The starting design is a 63-residue minibinder that lays two helices and an N-terminal loop against the C-terminal domain of KaiA, a circadian clock protein from Thermosynechococcus vestitus.

Target: DTAFFFRRMSPADKRKLLDELRSIYRTIVLEYFNTDAKVNERIDEFVSKAFFADISVSQVLEIHVELMDTFSKQLKLEGRSEDILLDYRLTLIDVIAHLCEMYRRSIPR

Starting design: PGQREGETDEEYAAHLEQFRQENIDIFERMKAGVEAEMARDGPTPRSERTLALLERYLARARS

Backbone model:
Amino acid sequence: DTAFFFRRMSPADKRKLLDELRSIYRTIVLEYFNTDAKVNERIDEFVSKAFFADISVSQVLEIHVELMDTFSKQLKLEGRSEDILLDYRLTLIDVIAHLCEMYRRSIPR
Amino acid sequence: PGQREGETDEEYAAHLEQFRQENIDIFERMKAGVEAEMARDGPTPRSERTLALLERYLARARS
Repeated sequence: DTAFFFRRMSPADKRKLLDELRSIYRTIVLEYFNTDAKVNERIDEFVSKAFFADISVSQVLEIHVELMDTFSKQLKLEGRSEDILLDYRLTLIDVIAHLCEMYRRSIPR
Repeated sequence: PGQREGETDEEYAAHLEQFRQENIDIFERMKAGVEAEMARDGPTPRSERTLALLERYLARARS
């Protein structure tokens, strides 16, 4: 049964899953460099949902790029430096690495 | 996800290899971008950390 896979979902279920992933990812980005945040729990939540729904690395990248574009426009309107967006590359790399590790651990010998 | 009901071993292996290759491709493109940034602007602690992390994860993905 592949009803849970993203590409097999109804349009409404696709939008719901994508909105959930976008929301979690935004939290990860905003809290990644906060020493008091429990961002690893958010990363595990994102990666688990993505893994079981068969979300691709390309889709994760699209979520990231969409968020960075949103932040870039806001920073420009506020006249603020966009250098922080370069730091969020570390966040993307870490999330992709966690997802890749879930796939690696799913491989039998 | 793990191997799906009705998915052959061959289809599952192809799916995992496609995912692995996507990972490598994306990290290689990010690495090239960071290297171009460093060539343009000189290395910084930010760019050096990002490059080192990409190199570490690429090595793991290729193994």

The binder's first helix covers a largely hydrophobic stretch of KaiA that includes V57, I96, C100 and Y103. The second crosses KaiA's L90 and I93, with a salt bridge near each end. All structures and binding effects here come from computation, not measurement. Each trial makes one or two substitutions in the parent, the best binder so far.

Trial 1 changes L to A at position 53, where the leucine rests against KaiA's I93. Here the substitution raises predicted binding, and it is kept. The alanine only grazes KaiA's L90 and I93, while binder T50 shifts from L90 to R89. A smaller side chain may let the second helix settle more comfortably.

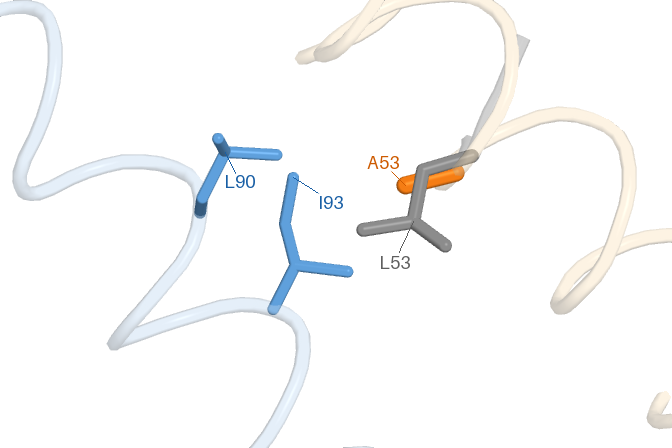
L (gray) to A (orange) at position 53, with KaiA's L90 and I93 in blue. Throughout, dashed lines are the polar contacts of just the one model drawn; the text follows the consensus of the predictions, so the two can differ.

Trial 2 changes F to G at position 19, whose ring touches KaiA's S56, V57, L99, C100 and Y103. The binder bearing glycine is predicted to stick better than the parent, and replaces it. Glycine hardly reaches Y103, but binder P1 and L16 both pick up KaiA's F51. Perhaps the ring was keeping other residues from seating well.

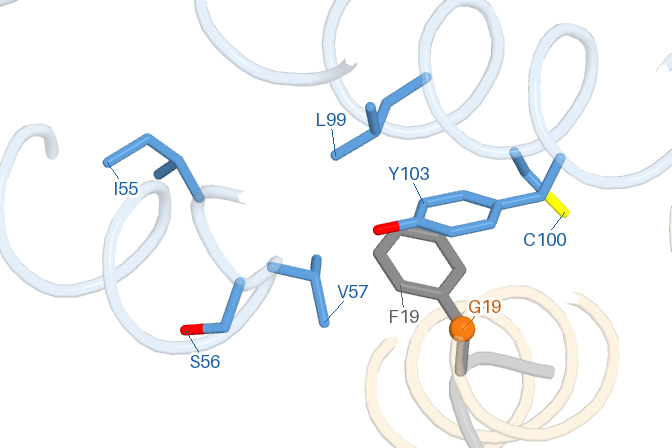
F to G at position 19, with KaiA's V57, L99, C100 and Y103.

Trial 3 changes R to H at position 46, which touches KaiA's L86 and forms a salt bridge with D87. The prediction flags a possible no-op for affinity, so the parent stays. Histidine hydrogen-bonds to the L86 backbone and lies against L86, D87 and L90, plausibly offsetting the lost charge pair.

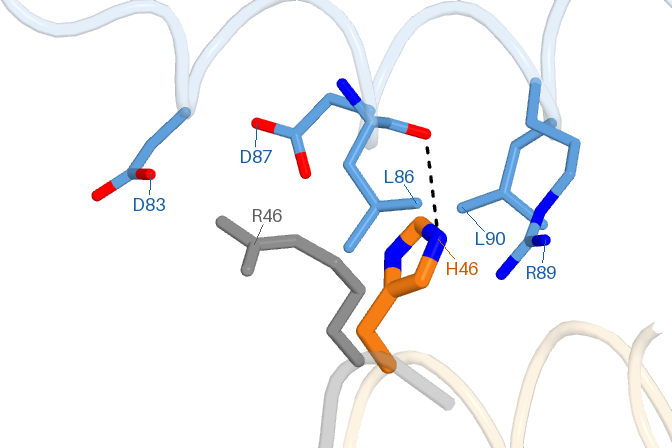
R to H at position 46, with KaiA's L86, D87 and L90.

Trial 4 changes L to F at position 16, nestled among KaiA's F51, Y103, S106 and I107. The change badly hurts predicted binding and is dropped. Phenylalanine loses I107 while keeping the other partners. Both side chains are hydrophobic, so the likely problem is fitting a rigid ring where a branched chain sat.

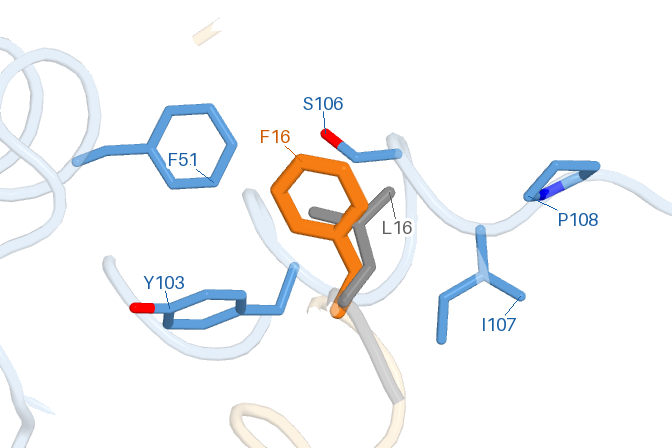
L to F at position 16, with KaiA's F51, Y103, S106 and I107.

Trial 5 pairs E to Q at position 11, which has no lasting target contact, with L to Y at position 16, in the same cluster around KaiA's Y103. Here the pair sharply lowers predicted binding. Binder Q11 stays free and tyrosine keeps leucine's partners, but binder P1 and H15 let go of KaiA's D54. Given the phenylalanine result, the ring is the likelier cause, though it is not isolated.

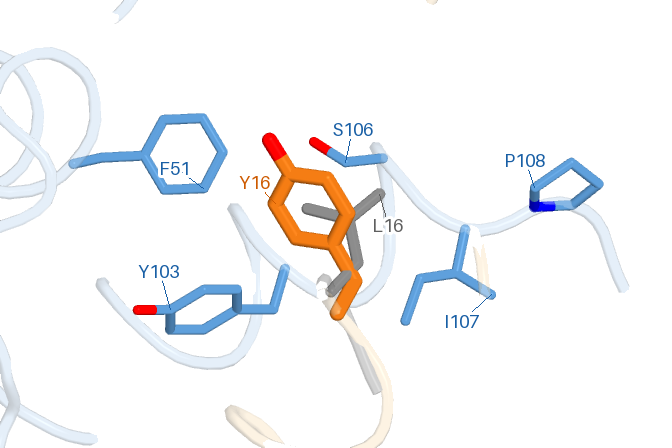
L to Y at position 16, with KaiA's F51, Y103, S106 and I107.

Trial 6 combines G to P at position 2, which has no stable partner, with N to I at position 23, which meets KaiA's V57, I96 and C100. The binder bearing both is expected to stick better than the parent, and both carry forward. Proline reaches KaiA's F4 and F52, and isoleucine adds L99 and Y103. Proline may steady the loop and isoleucine may suit this greasy patch better than an amide, but the credit cannot be divided.

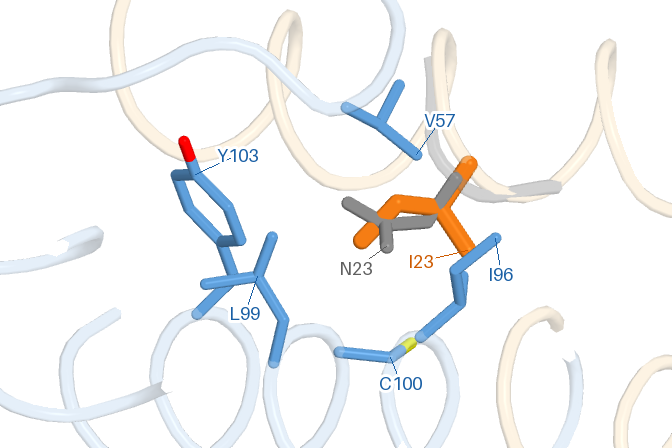
N to I at position 23, with KaiA's V57, I96, L99, C100 and Y103.

Trial 7 changes F to L at position 27, which covers KaiA's I93, I96 and A97. This registers as a possible no-op for computed affinity, and the parent stands. Leucine retains only I96, which binder I26 now touches too, so the full ring seems dispensable.

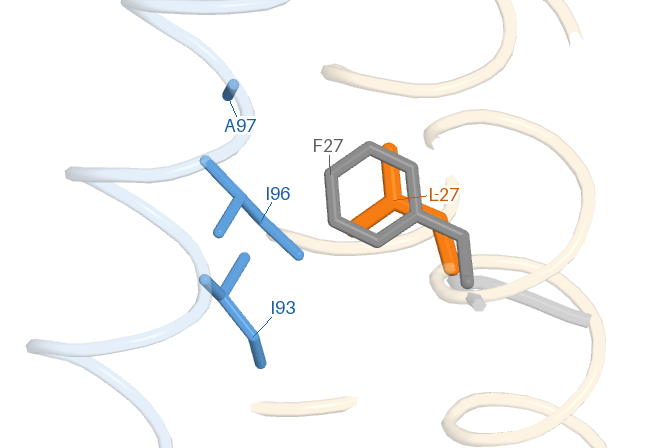
F to L at position 27, with KaiA's I93, I96 and A97.

Trial 8 makes P to W at position 2, beside KaiA's F4 and F52, and S to Q at position 63, which hydrogen-bonds to KaiA's R104. The changes are neutral for predicted binding and are not kept. Tryptophan holds only F52 and glutamine just brushes R104, suggesting some tolerance at both ends of the binder.

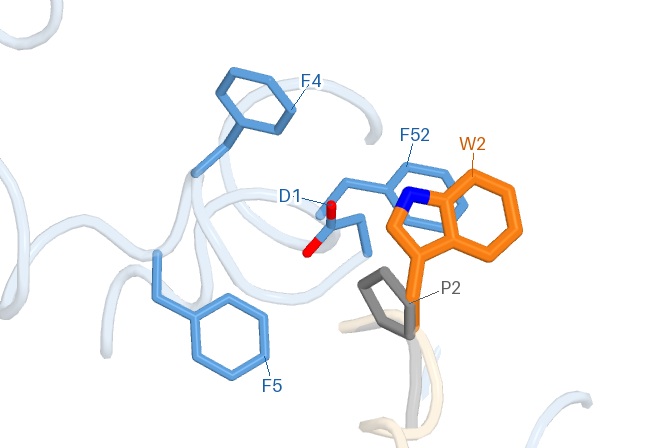
P to W at position 2, with KaiA's F4, F5 and F52.

Trial 9 changes L to A at position 16, trimming the side chain between KaiA's F51, Y103, S106 and I107. Here the substitution lowers predicted binding. Alanine reaches only I107. Together with the aromatic variants, this suggests a site that needs filling, but with something of leucine's size and shape.

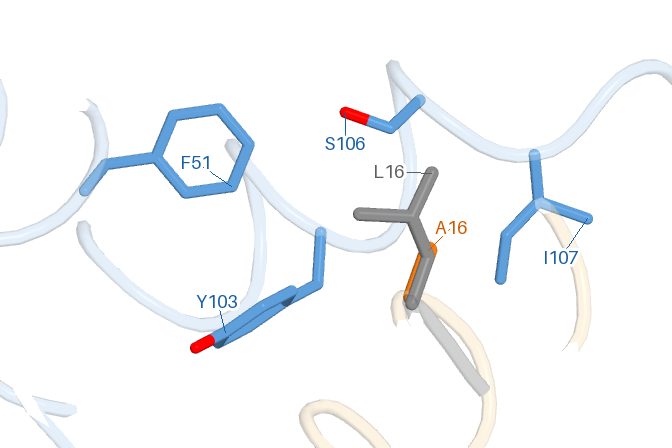
L to A at position 16, with KaiA's F51, Y103, S106 and I107.

Trial 10 changes R to I at position 20, which leans on KaiA's R104. The binder bearing isoleucine is modelled to stick about as well as the parent, which stays. It adds KaiA's C100 and Y103, while binder H15 loses its hydrogen bond to the target's D54. The gains and losses may cancel.

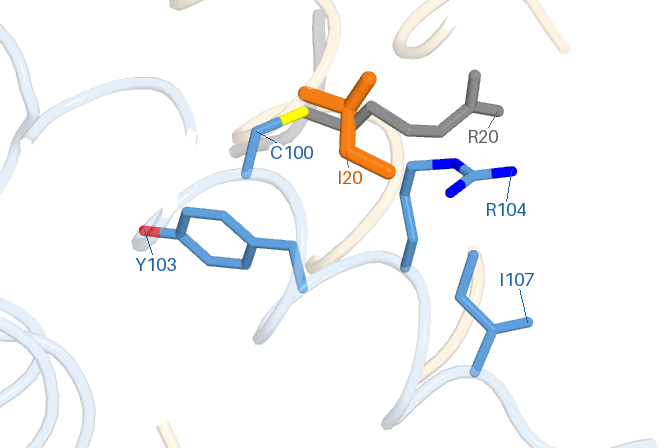
R to I at position 20, with KaiA's C100, Y103 and R104.

Trial 11 makes E to W at position 37, salt-bridged to KaiA's R89, and R to Y at position 60, which pairs with KaiA's E101 and touches R104. The prediction flags a possible affinity loss, and the pair is dropped. Tryptophan finds no steady partner, while tyrosine still touches E101 and hydrogen-bonds to R104. Losing both salt bridges could explain the decline, though neither substitution is tested alone.

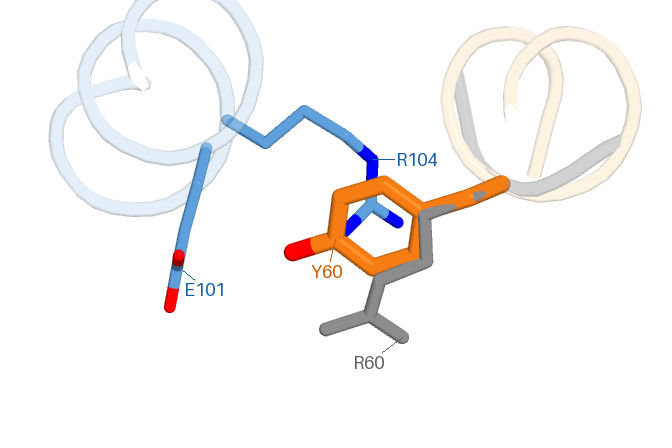
R to Y at position 60, with KaiA's E101 and R104.

Trial 12 changes M to K at position 30, which sits on KaiA's L92 and I93. The change is neutral for computed binding and is set aside. Lysine only skims these residues and L61, but a new salt bridge from binder R49 to KaiA's D87 may compensate.

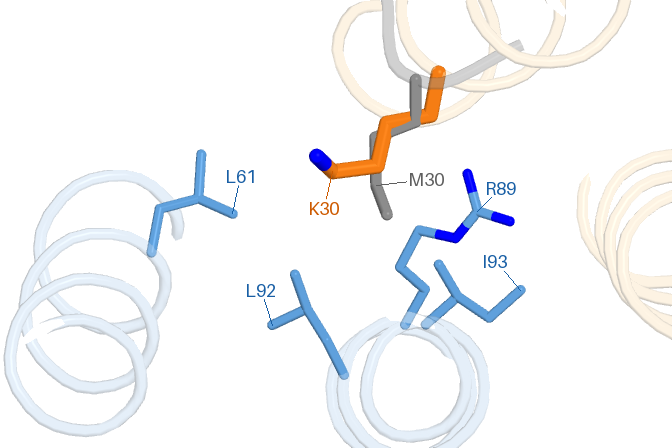
M to K at position 30, with KaiA's L61, L92 and I93.

Trial 13 combines P to M at position 1, against KaiA's F5, F51 and D54, with R to L at position 46, against its L86 and D87. Here the substitutions keep predicted binding steady, and the parent remains. Methionine keeps proline's partners, and leucine lies along L86, D87 and L90. As with histidine at 46, packing seems able to replace the salt bridge.

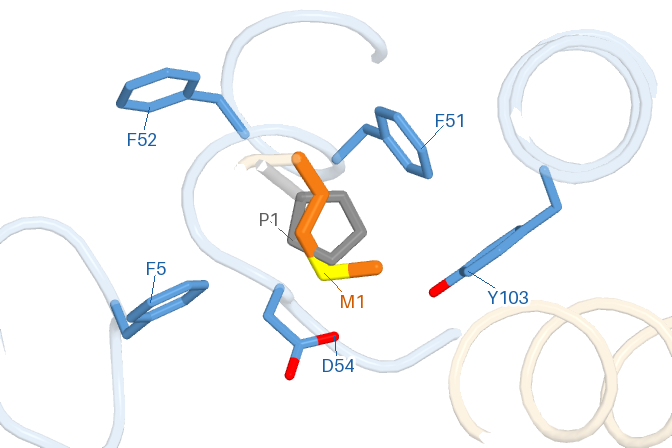
P to M at position 1, with KaiA's F5, F51 and D54.

Trial 14 makes H to R at position 15, hydrogen-bonded to KaiA's D54, and R to A at position 60, the partner of its E101 and R104. The binder bearing both is predicted to stick worse than the parent. The new arginine forms a salt bridge with D54, but alanine loses touch with the target, and binder S63 loses its hydrogen bond to R104. A loosened C-terminal end is a plausible cause, though arginine at 15 could contribute.

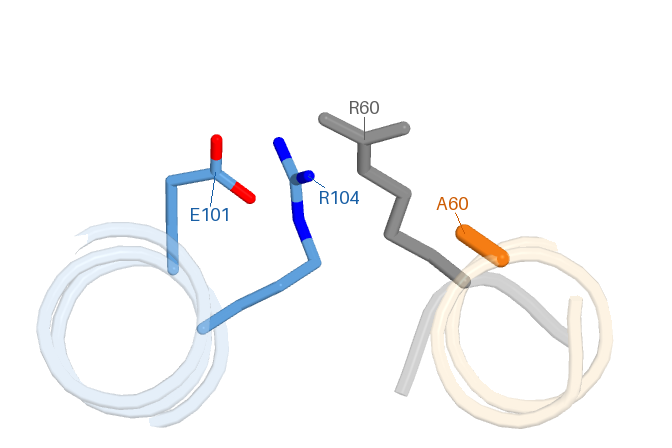
R to A at position 60, with KaiA's E101 and R104.

Trial 15 changes R to E at position 60, reversing the charge beside KaiA's E101 and R104. The flag is a possible no-op for predicted affinity, so arginine stays. Only a backbone hydrogen bond to R104 survives. The E101 salt bridge therefore looks dispensable, perhaps because removing arginine also relieves repulsion from R104.

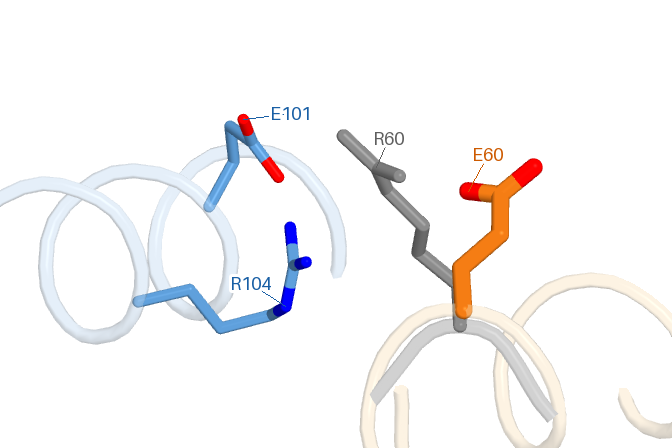
R to E at position 60, with KaiA's E101 and R104.

Trial 16 pairs R to A at position 20, next to KaiA's R104, with F to W at position 27, over its I93, I96 and A97. The changes are neutral for modelled binding and are not kept. Both new side chains retain the old partners, suggesting that 20 needs little bulk and 27 has room for more.

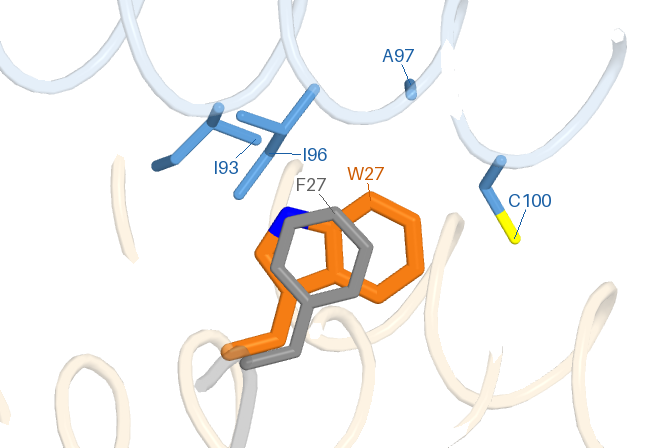
F to W at position 27, with KaiA's I93, I96 and A97.

Trial 17 makes H to L at position 15, which bonds to KaiA's D54, and L to V at position 54, which touches KaiA's I93. Here predicted binding holds steady, and the parent stays. Leucine meets the target's A3 instead, and valine scarcely reaches I93. New hydrogen bonds from binder R4 and E7 to KaiA's T2 may make up the difference.

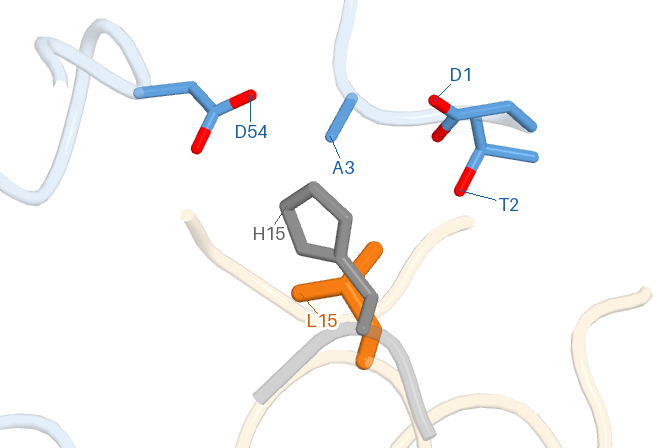
H to L at position 15, with KaiA's T2, A3 and D54.

Trial 18 combines L to W at position 16, among KaiA's F51, Y103, S106 and I107, with G to M at position 19, which only grazes Y103. The binder bearing both is expected to stick worse than the parent. Tryptophan trades F51 and S106 for KaiA's C100 and R104, and methionine meets V57 and Y103. Earlier trials disfavor bulk at both positions, so either could be responsible.

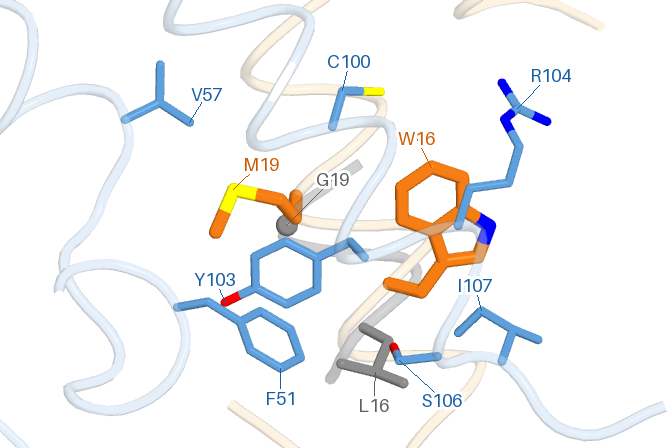
L to W at position 16 and G to M at position 19, with KaiA's F51, V57, Y103 and I107.

The best design is the one from trial 6, carrying G to P at position 2, F to G at 19, N to I at 23 and L to A at 53. It is predicted to bind far better than the start, and its interface is modelled with confidence.

Final design: PPQREGETDEEYAAHLEQGRQEIIDIFERMKAGVEAEMARDGPTPRSERTLAALERYLARARS

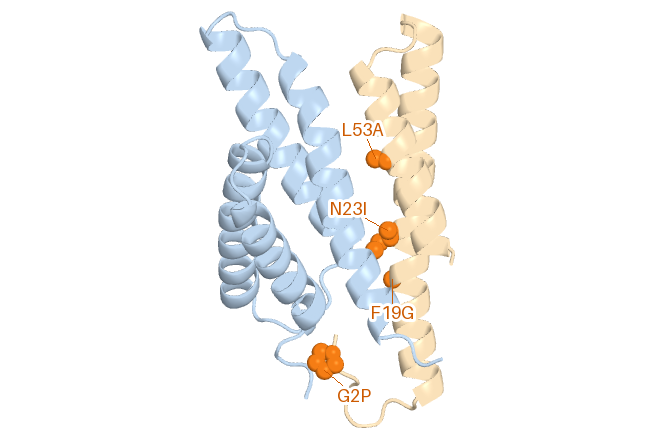
The final complex, with KaiA in pale blue, the binder in pale orange and side chains that differ from the start as orange spheres.

Against KaiA, the predictions favor hydrophobic side chains of the right size over sheer bulk. The clearest preference is leucine at binder position 16, facing the target's F51, Y103 and I107, where aromatic rings and alanine are best avoided. They also favor small residues at 19 and 53, and isoleucine at 23 together with proline at 2, which cover the patches around KaiA's I96 and F52 respectively.

Binder position 27 accepts several sizeable hydrophobic side chains, and 20, 30 and 46 tolerate changes in chemistry. The salt bridges from 46 and 60 each appear replaceable. It is prudent to keep glutamate at 37, opposite KaiA's R89, and a residue at 60 that stays in touch with KaiA's R104, although the predicted losses behind both cautions come from paired substitutions.